# A nanobody against a SnoaL-like protein

The starting design is a 124-residue nanobody (VHH) set against a SnoaL-like domain-containing protein from Nocardioidaceae. Every structure and outcome here is computed, and no binding has been measured.

Target sequence: MQRTGVTADLEGFDQVYRHHVDRVVDGDLPAVLSDMADGSVPQVFVGVETPRGAVDGFDIRSVSLDGDRAVGECVYTTAGASIGLRSGWSHDGSTWKADRLENFQP

Starting nanobody: QVKLEESGGGSVQTGGSLRLTCAASGRTFSIDYMGWFRQAPGKEREFVSGISWSTGSTGYADSVKGRFTISRDNAKNTVDLQMNSLKPEDTAIYYCAAIDKLLTYLSEVIWDYWGQGTQVTVSS

A model of the two together, with the target as the first chain:
Amino acid sequence: MQRTGVTADLEGFDQVYRHHVDRVVDGDLPAVLSDMADGSVPQVFVGVETPRGAVDGFDIRSVSLDGDRAVGECVYTTAGASIGLRSGWSHDGSTWKADRLENFQP
Amino acid sequence: QVKLEESGGGSVQTGGSLRLTCAASGRTFSIDYMGWFRQAPGKEREFVSGISWSTGSTGYADSVKGRFTISRDNAKNTVDLQMNSLKPEDTAIYYCAAIDKLLTYLSEVIWDYWGQGTQVTVSS
Repeated sequence: MQRTGVTADLEGFDQVYRHHVDRVVDGDLPAVLSDMADGSVPQVFVGVETPRGAVDGFDIRSVSLDGDRAVGECVYTTAGASIGLRSGWSHDGSTWKADRLENFQP
Repeated sequence: QVKLEESGGGSVQTGGSLRLTCAASGRTFSIDYMGWFRQAPGKEREFVSGISWSTGSTGYADSVKGRFTISRDNAKNTVDLQMNSLKPEDTAIYYCAAIDKLLTYLSEVIWDYWGQGTQVTVSS
């Protein structure tokens, strides 16, 4: 895991991704959008189905890290339907930000 | 339907402040979230800040954290963006946007309503 020398409050990607998932589950859209890279919203959502309404559960399927890039995969359950979301993340020198998003078949 | 109208834009020098207001009218009962986007010349529209209508939870783009504050007034159906310590790179058209819970999308469209925009110009 790459570590920056810029801030006293560093988090590893595993923790960053889990916090992101928690915000999605909580339905806290403003906080979720704060995790997105500047300039990526709203375009990153084009063609992507996202959870709307109450999220009943989640299952983190994969977390992978390669230098300053990372990928998280999570399945969210809403009203009996499942939505697989894969997000791509980049480290900007201070923190991880999501800049790619796509669906996957759970 | 919901209509969004922005006000409060204008010109100010670097270090100055402006307060934008977005007024929502029409069938506003089902609005879940409201937020601000901006579009600078030659750039794509980007998220600035948003607020949950029911809980008051807020979010900010990193470029504005600590300088901008979003707030809501549910009685007036308004959302304000207080913009302090303005910089030339904040120059843009600012758009209000909203998400309506009653419009069910299993698609790519997240924000259901958009205002016409208000110009903010920050001079050196």

Numbering runs sequentially along each chain, not by an antibody scheme.

The nanobody leans heavily on its framework. Its Phe37 and Phe47 cover the target's Leu33, Val41 and Pro42, and its Asp62 forms a salt bridge with the target's Lys97. Among its loops, Tyr33 in CDR1 rests on the target's Leu29 and Pro30, and Ser57 in CDR2 hydrogen-bonds to the target's Asp28. In CDR3, Ile110 and Trp111 meet the target's Phe45 and Leu33, respectively.

Each design edits the incumbent, the best nanobody so far, and is compared with it.

## The ends of CDR3, and CDR1

Problem 1. Is valine in place of Ile99, in CDR3, a predicted gain, a loss or neutral for binding?

Solution. A large predicted gain, and Val99 is carried forward. Both side chains only graze the target's Leu29 and Arg52. Nearby, however, the binder's Asp100 gains a backbone hydrogen bond to that arginine, and its Trp111 reaches that leucine. The smaller residue may let the loop settle closer.

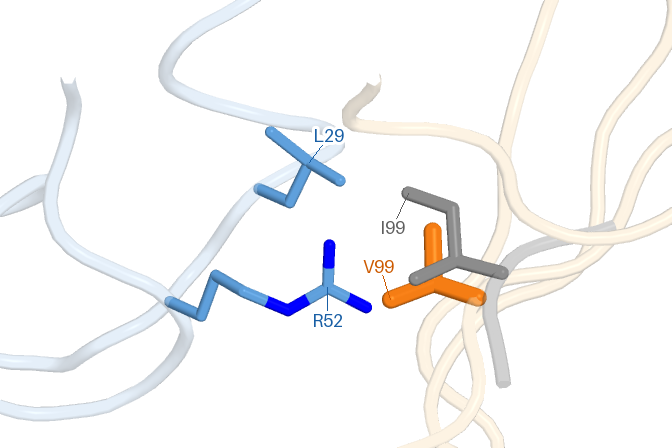
Valine in place of Ile99 near the target's Leu29 and Arg52, with the old side chain gray, the new one orange and target residues blue. Here and below, any dashes link polar atoms that lie close in one sampled model; a bond that most other predictions lack is treated as absent in the text.

Problem 2. With alanine in place of Ile110, in CDR3, does predicted binding go down?

Solution. Yes, sharply, so the incumbent stands. Alanine keeps the backbone hydrogen bond to the target's Arg52 but loses isoleucine's packing against the target's Phe45. A methyl group is probably too short to cover that ring.

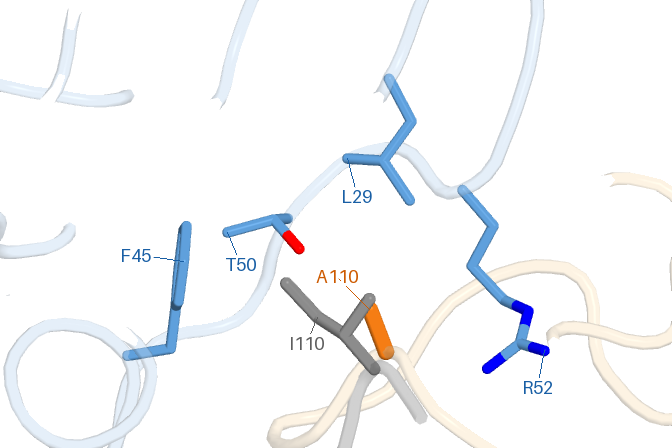
Alanine in place of Ile110, with the target's Phe45, Thr50 and Arg52.

Problem 3. What would you expect valine in place of Tyr33, in CDR1, to do to binding?

Solution. Probably strengthen it, and Val33 is kept. Valine still lies against the target's Leu29 and Pro30, but gives up tyrosine's hydrogen bond to the target's Gly27 backbone. The binder's Glu108 and Trp111 also lose some packing, so the contacts do not explain the gain.

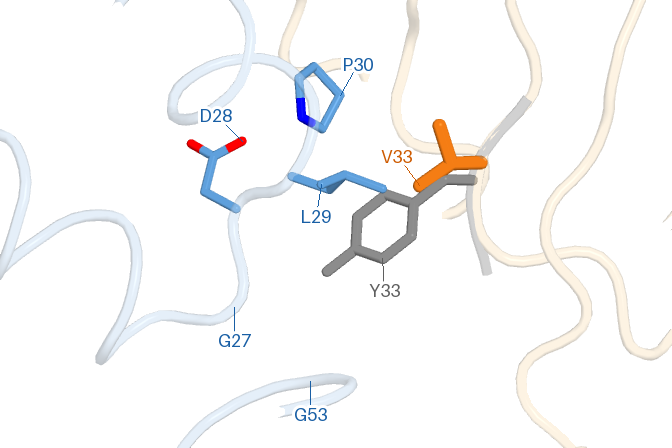
Valine in place of Tyr33, beside the target's Gly27, Leu29 and Pro30.

## CDR2 and the middle of CDR3

Problem 4. How should proline in place of Gly50 (CDR2), with isoleucine in place of Leu106 (CDR3), compare with the incumbent?

Solution. Binding is likely much impaired, and both edits are dropped. Glycine only brushes the target's Pro30, whereas proline presses on it and on the target's Leu33. Position 106 trades a faint contact with the target's Arg52 for one with its Thr50. Proline may strain the binder's backbone, but neither edit is tested alone.

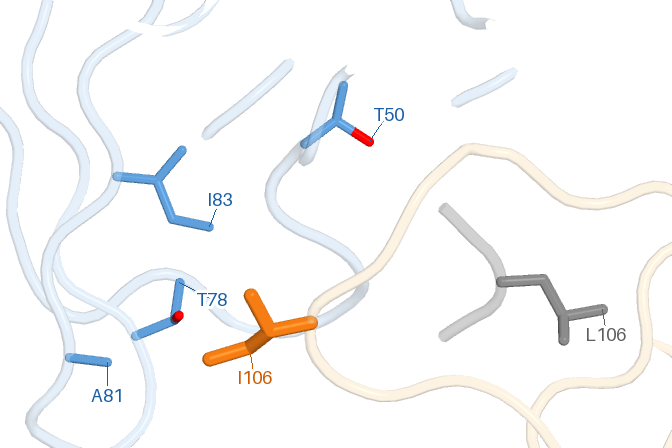
Isoleucine in place of Leu106 near the target's Thr50, Thr78, Ala81 and Ile83, with the old binder laid onto the new pose.

Problem 5. Would you label glycine in place of Thr104, in CDR3, a gain, a loss or neutral?

Solution. Neutral in the prediction, so Thr104 stays. Threonine hardly meets the target's Arg52, while glycine makes a backbone hydrogen bond to it, and the binder's Glu108 regains the target's Gly47. These additions bring no clear benefit.

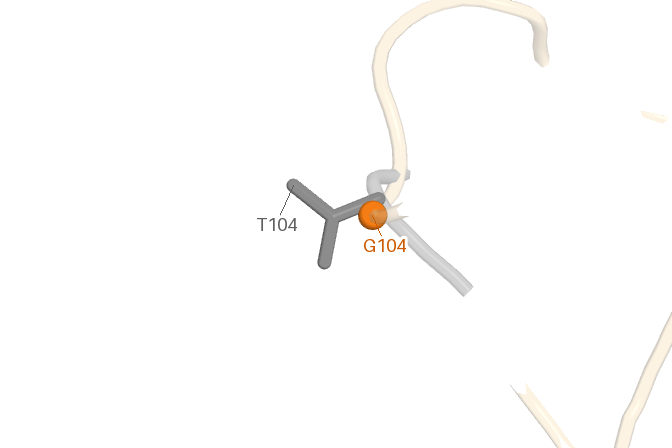
Glycine in place of Thr104, with no target residue close enough to draw.

Problem 6. Does modelled binding fall with aspartate in place of Gly59, in CDR2?

Solution. Yes, steeply, and the edit is discarded. Glycine sits just within reach of the target's Pro30 and Ser34, and the variant has no reliable pose. There may be little room for a side chain against this helix, and burying a charge would add to the cost.

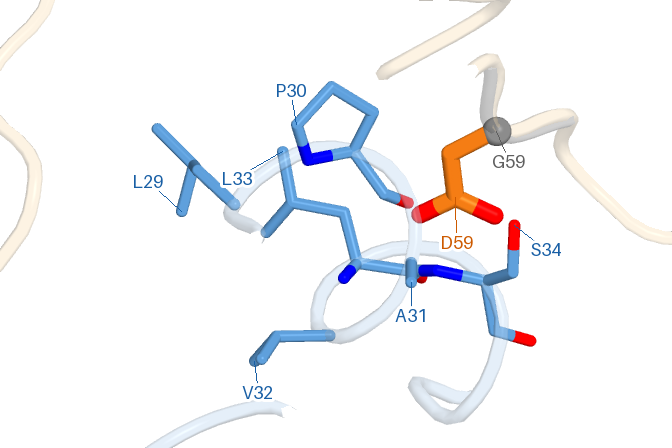
Aspartate in place of Gly59, laid onto the earlier pose beside the target's Pro30, Leu33 and Ser34.

Problem 7. What, if anything, should histidine in place of Gly50 and valine in place of Gly59 do to binding?

Solution. Probably weaken it greatly, so both CDR2 glycines remain. Each lies close to the target's Pro30, and with both replaced the nanobody cannot be placed with confidence. Crowding is plausible, though the blame cannot be divided.

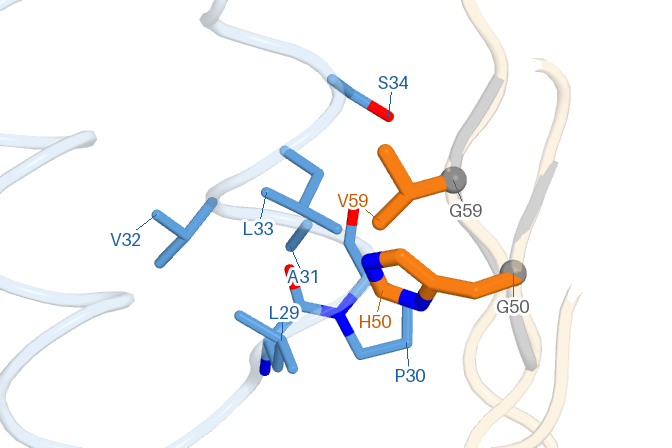
Histidine in place of Gly50 and valine in place of Gly59, laid onto the earlier pose near the target's Pro30, Leu33 and Ser34.

Problem 8. What is the expected outcome of tryptophan in place of Ile51 with threonine in place of Ser57, both in CDR2?

Solution. Likely far poorer binding than the incumbent's, and neither is kept. Position 51 still only skims the target's Pro30. Threonine preserves the hydrogen bond to the target's Asp28 and adds packing, while the binder's Ser52 and Thr55 gain contacts too. The contacts leave this loss unexplained.

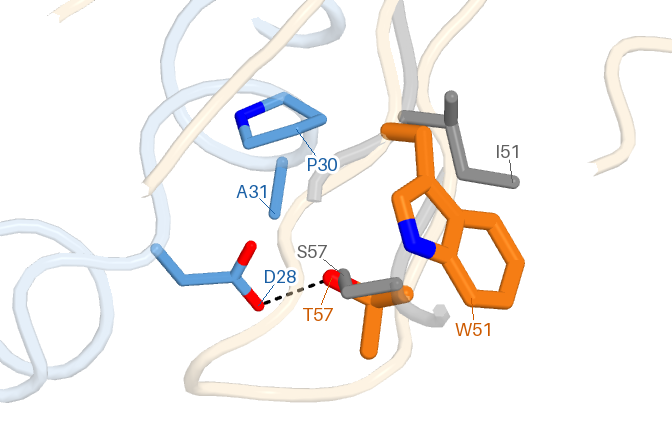
Tryptophan in place of Ile51 and threonine in place of Ser57, with the target's Asp28, Pro30 and Ala31.

Problem 9. Is leucine in place of Gly59, with glutamate in place of Thr104, a gain, a loss or neutral?

Solution. A large predicted loss, so the incumbent holds. The original residues lightly touch the target's helix and Arg52, respectively, and the variant finds no dependable pose. Design 6 makes position 59 the likelier cause, without clearing the glutamate.

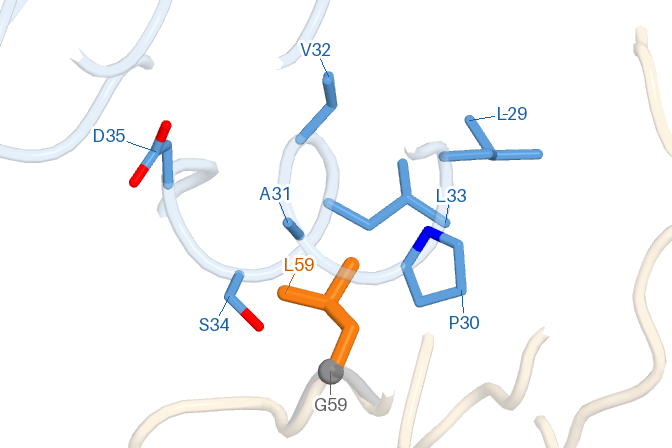
Leucine in place of Gly59, laid onto the earlier pose near the target's Pro30, Leu33 and Ser34.

Problem 10. With asparagine in place of Leu103, in CDR3, does predicted binding drop?

Solution. No, it stays about level, and Leu103 is retained. Leucine has no consistent target contact here, and asparagine merely grazes the target's Arg52. The binder's Glu108 picks up the target's Gly47 and Val48, to little effect.

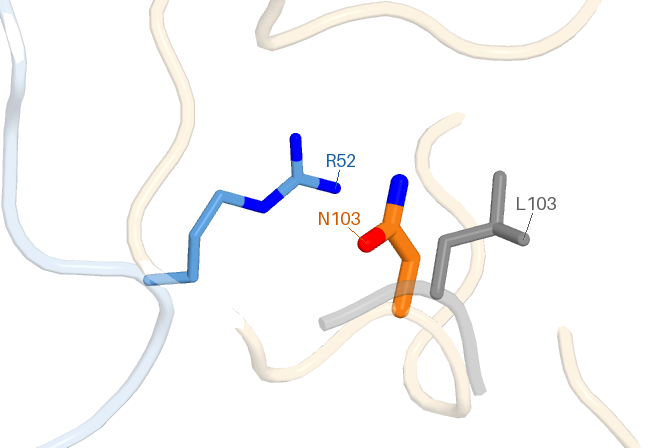
Asparagine in place of Leu103, near the target's Arg52.

Problem 11. What would you expect from arginine in place of Tyr105, in CDR3?

Solution. Probably little change in binding, so Tyr105 stays. Tyrosine lies against the target's Arg52, while the new arginine scarcely reaches it. The ring's packing appears dispensable here, and the like charges may stay far enough apart to matter little.

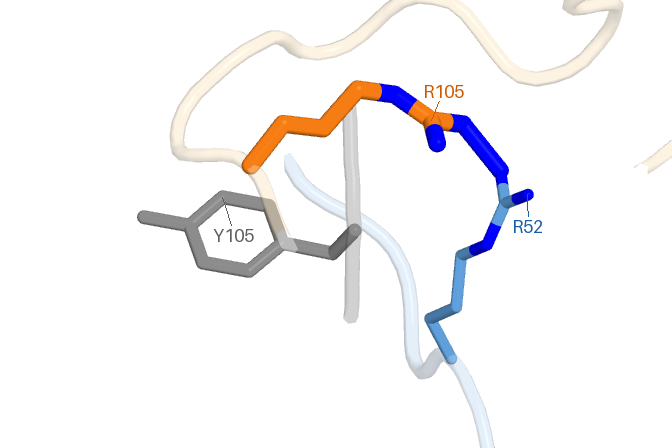
Arginine in place of Tyr105 near the target's Arg52, with the old binder laid onto the new pose.

Problem 12. How should phenylalanine in place of Gly59 fare against the incumbent?

Solution. Binding is likely much impaired, and glycine stays. Its light contact with the target's Pro30 and Ser34 gives way to an uncertain pose. Since a nonpolar ring fares like aspartate, size seems to matter more than charge.

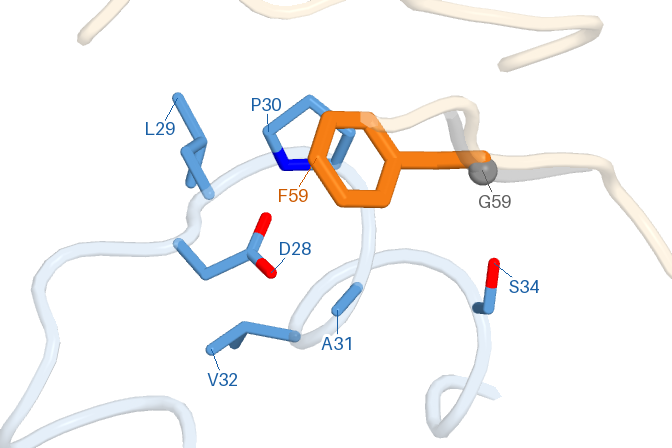
Phenylalanine in place of Gly59, laid onto the earlier pose beside the target's Leu29, Pro30 and Ser34.

Problem 13. Does phenylalanine in place of Leu103 count as a gain, a loss or neutral?

Solution. Neutral as modelled, and the incumbent is unchanged. Where leucine makes no lasting contact, the ring only brushes the target's Arg52. Polar and aromatic replacements both make little difference, suggesting an exposed position.

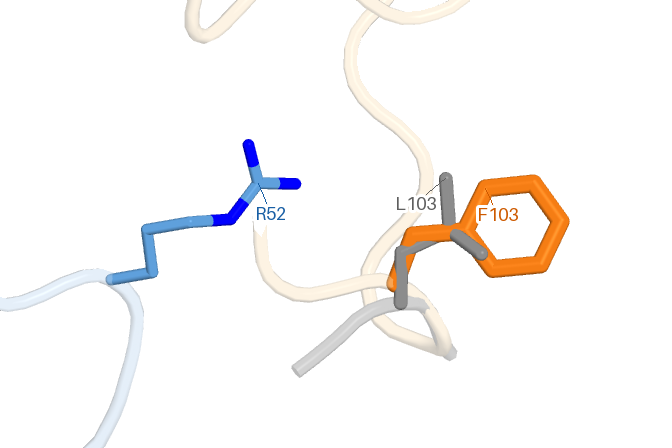
Phenylalanine in place of Leu103, near the target's Arg52.

## Around the target's Arg52 and its hydrophobic patches

Problem 14. Does predicted binding decline with aspartate in place of Val99?

Solution. Yes, and Val99 stays. Aspartate replaces faint contacts with the target's Leu29 and Arg52 by a salt bridge to the arginine. Stripping water from a charge in this sheltered spot may cost more than the bridge returns.

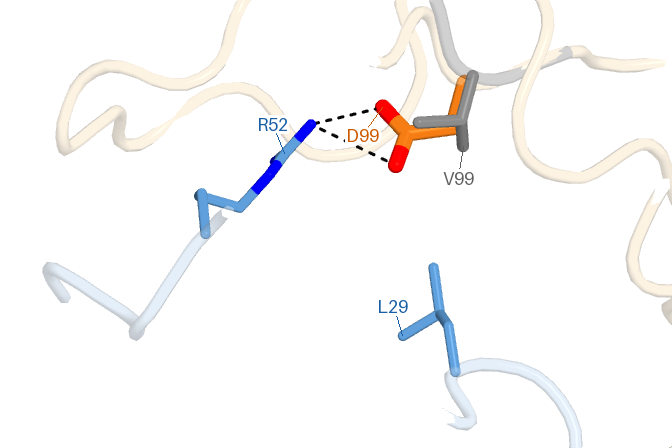
Aspartate in place of Val99, with the target's Leu29 and Arg52.

Problem 15. What should tyrosine in place of Leu106 and phenylalanine in place of Trp111, both in CDR3, do to binding?

Solution. Probably strengthen it, and both are carried forward. Leucine hardly touches the target's Arg52, whereas tyrosine packs against the target's Pro51, Thr78, Ala81 and Ile83 and hydrogen-bonds to the backbone of Thr78 and Ala81. Its ring and hydroxyl seem well suited to that surface. Phe111 keeps tryptophan's contact with the target's Leu33 and adds its Leu29. The binder's Tyr105 and Glu108 also gain packing. Neither edit can take sole credit.

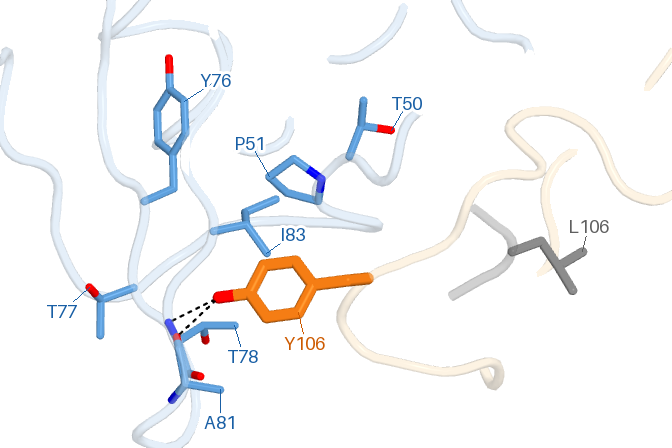
Tyrosine in place of Leu106 among the target's Pro51, Thr78, Ala81 and Ile83, with the old binder laid onto the new pose.

Problem 16. How should valine in place of Gly59, with phenylalanine in place of Ile110, compare with the incumbent?

Solution. Binding is likely impaired, and both are rejected. Valine packs against the target's Pro30, Leu33 and Ser34, and phenylalanine touches the target's Leu33 as well as Phe45. However, the binder's Ser57 and Tyr60 lose their hydrogen bonds to the target, and its Tyr105 leaves the target's Thr78. Added bulk may shift the nanobody, though either edit could be responsible.

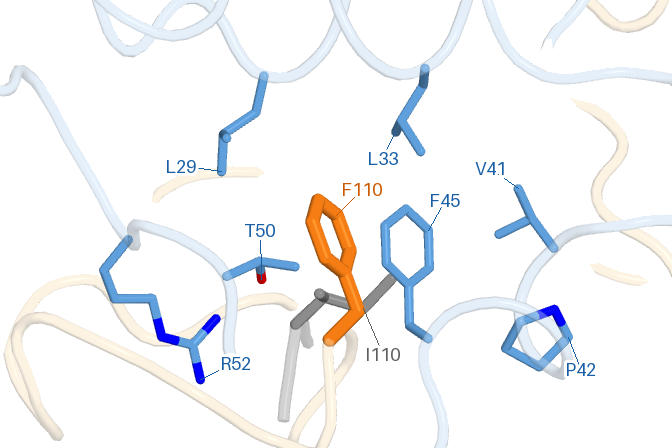
Phenylalanine in place of Ile110, with the target's Leu33, Val41 and Phe45.

Problem 17. Is threonine in place of Ile110, with glutamine in place of Asp112, a gain, a loss or neutral?

Solution. A predicted loss, so neither is adopted. Isoleucine covers the target's Phe45 and aspartate forms a salt bridge with the target's Arg52, but neither replacement holds a steady contact. The binder's Asp100 and Tyr105 lose backbone hydrogen bonds to that arginine, though its Thr104 now packs there. Both edits may contribute.

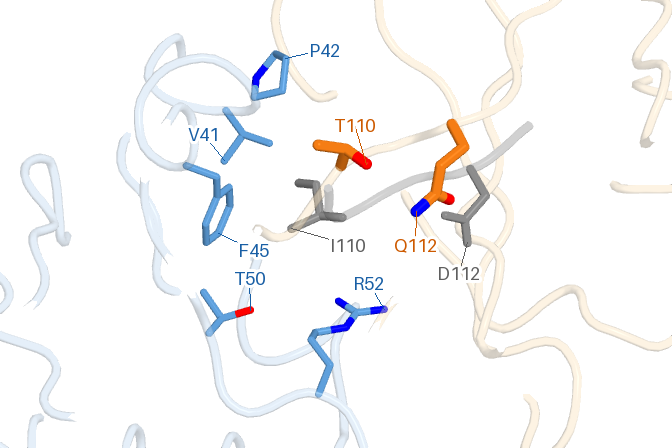
Threonine in place of Ile110 and glutamine in place of Asp112, with the target's Phe45 and Arg52.

Problem 18. With threonine in place of Asp112 alone, does modelled binding go down?

Solution. Yes, and Asp112 is retained. Uncharged threonine loses the salt bridge to the target's Arg52, and the binder's Ser107, Glu108 and Phe111 each shed some packing. The bridge probably helps hold CDR3 in position.

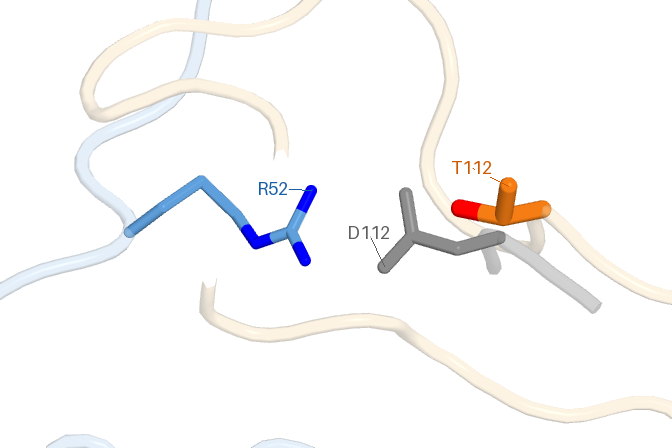
Threonine in place of Asp112, near the target's Arg52.

Problem 19. What would you expect lysine in place of Val33 to do to binding?

Solution. Probably weaken it severely, so Val33 stays. Valine rests on the target's Leu29 and Pro30, while the lysine variant has no trustworthy pose. A long, charged side chain presumably suits this nonpolar patch poorly.

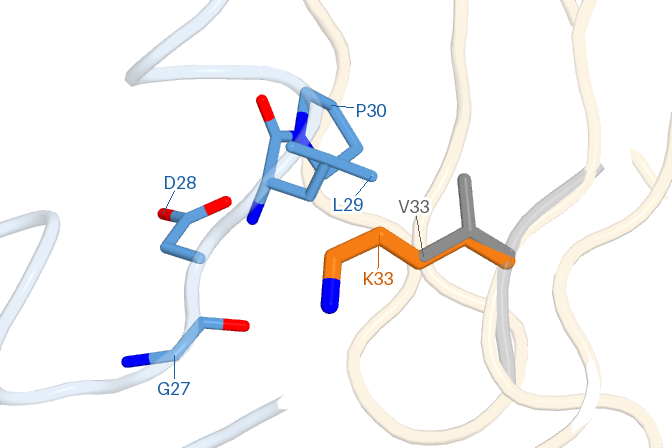
Lysine in place of Val33, laid onto the earlier pose near the target's Asp28, Leu29 and Pro30.

## What this target wants

Design 15 is the best overall, carrying Val33, Val99, Tyr106 and Phe111. Its modelled interface is confident, and it is predicted to bind far better than the starting design.

Final nanobody: QVKLEESGGGSVQTGGSLRLTCAASGRTFSIDVMGWFRQAPGKEREFVSGISWSTGSTGYADSVKGRFTISRDNAKNTVDLQMNSLKPEDTAIYYCAAVDKLLTYYSEVIFDYWGQGTQVTVSS

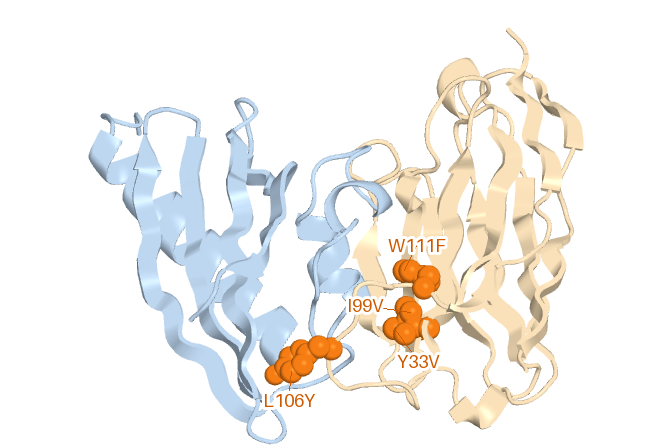
The final complex, with the target pale blue, the binder pale orange and side chains that differ from the start as orange spheres.

The predictions favor nonpolar cover for the target's helical patches: binder Val33 on Leu29 and Pro30, binder Phe111 on Leu29 and Leu33, and binder Ile110 on Phe45. They also favor Tyr106, which reaches the target's strands, although it and Phe111 are only tested together. The unedited framework residues Phe37, Phe47 and Asp62 keep their contacts in the final model.

Around the target's Arg52, the predictions favor a negative charge at binder position 112, a small nonpolar residue at 99 and backbone hydrogen bonds from CDR3. Binder positions 103 to 105 tolerate the single edits tried.

They argue against lysine at binder position 33, aspartate at 99, shrinking Ile110 and replacing Gly59. Gly50 also looks best left alone, on the weaker evidence of paired edits. Extra contacts alone do not make a better predicted binder.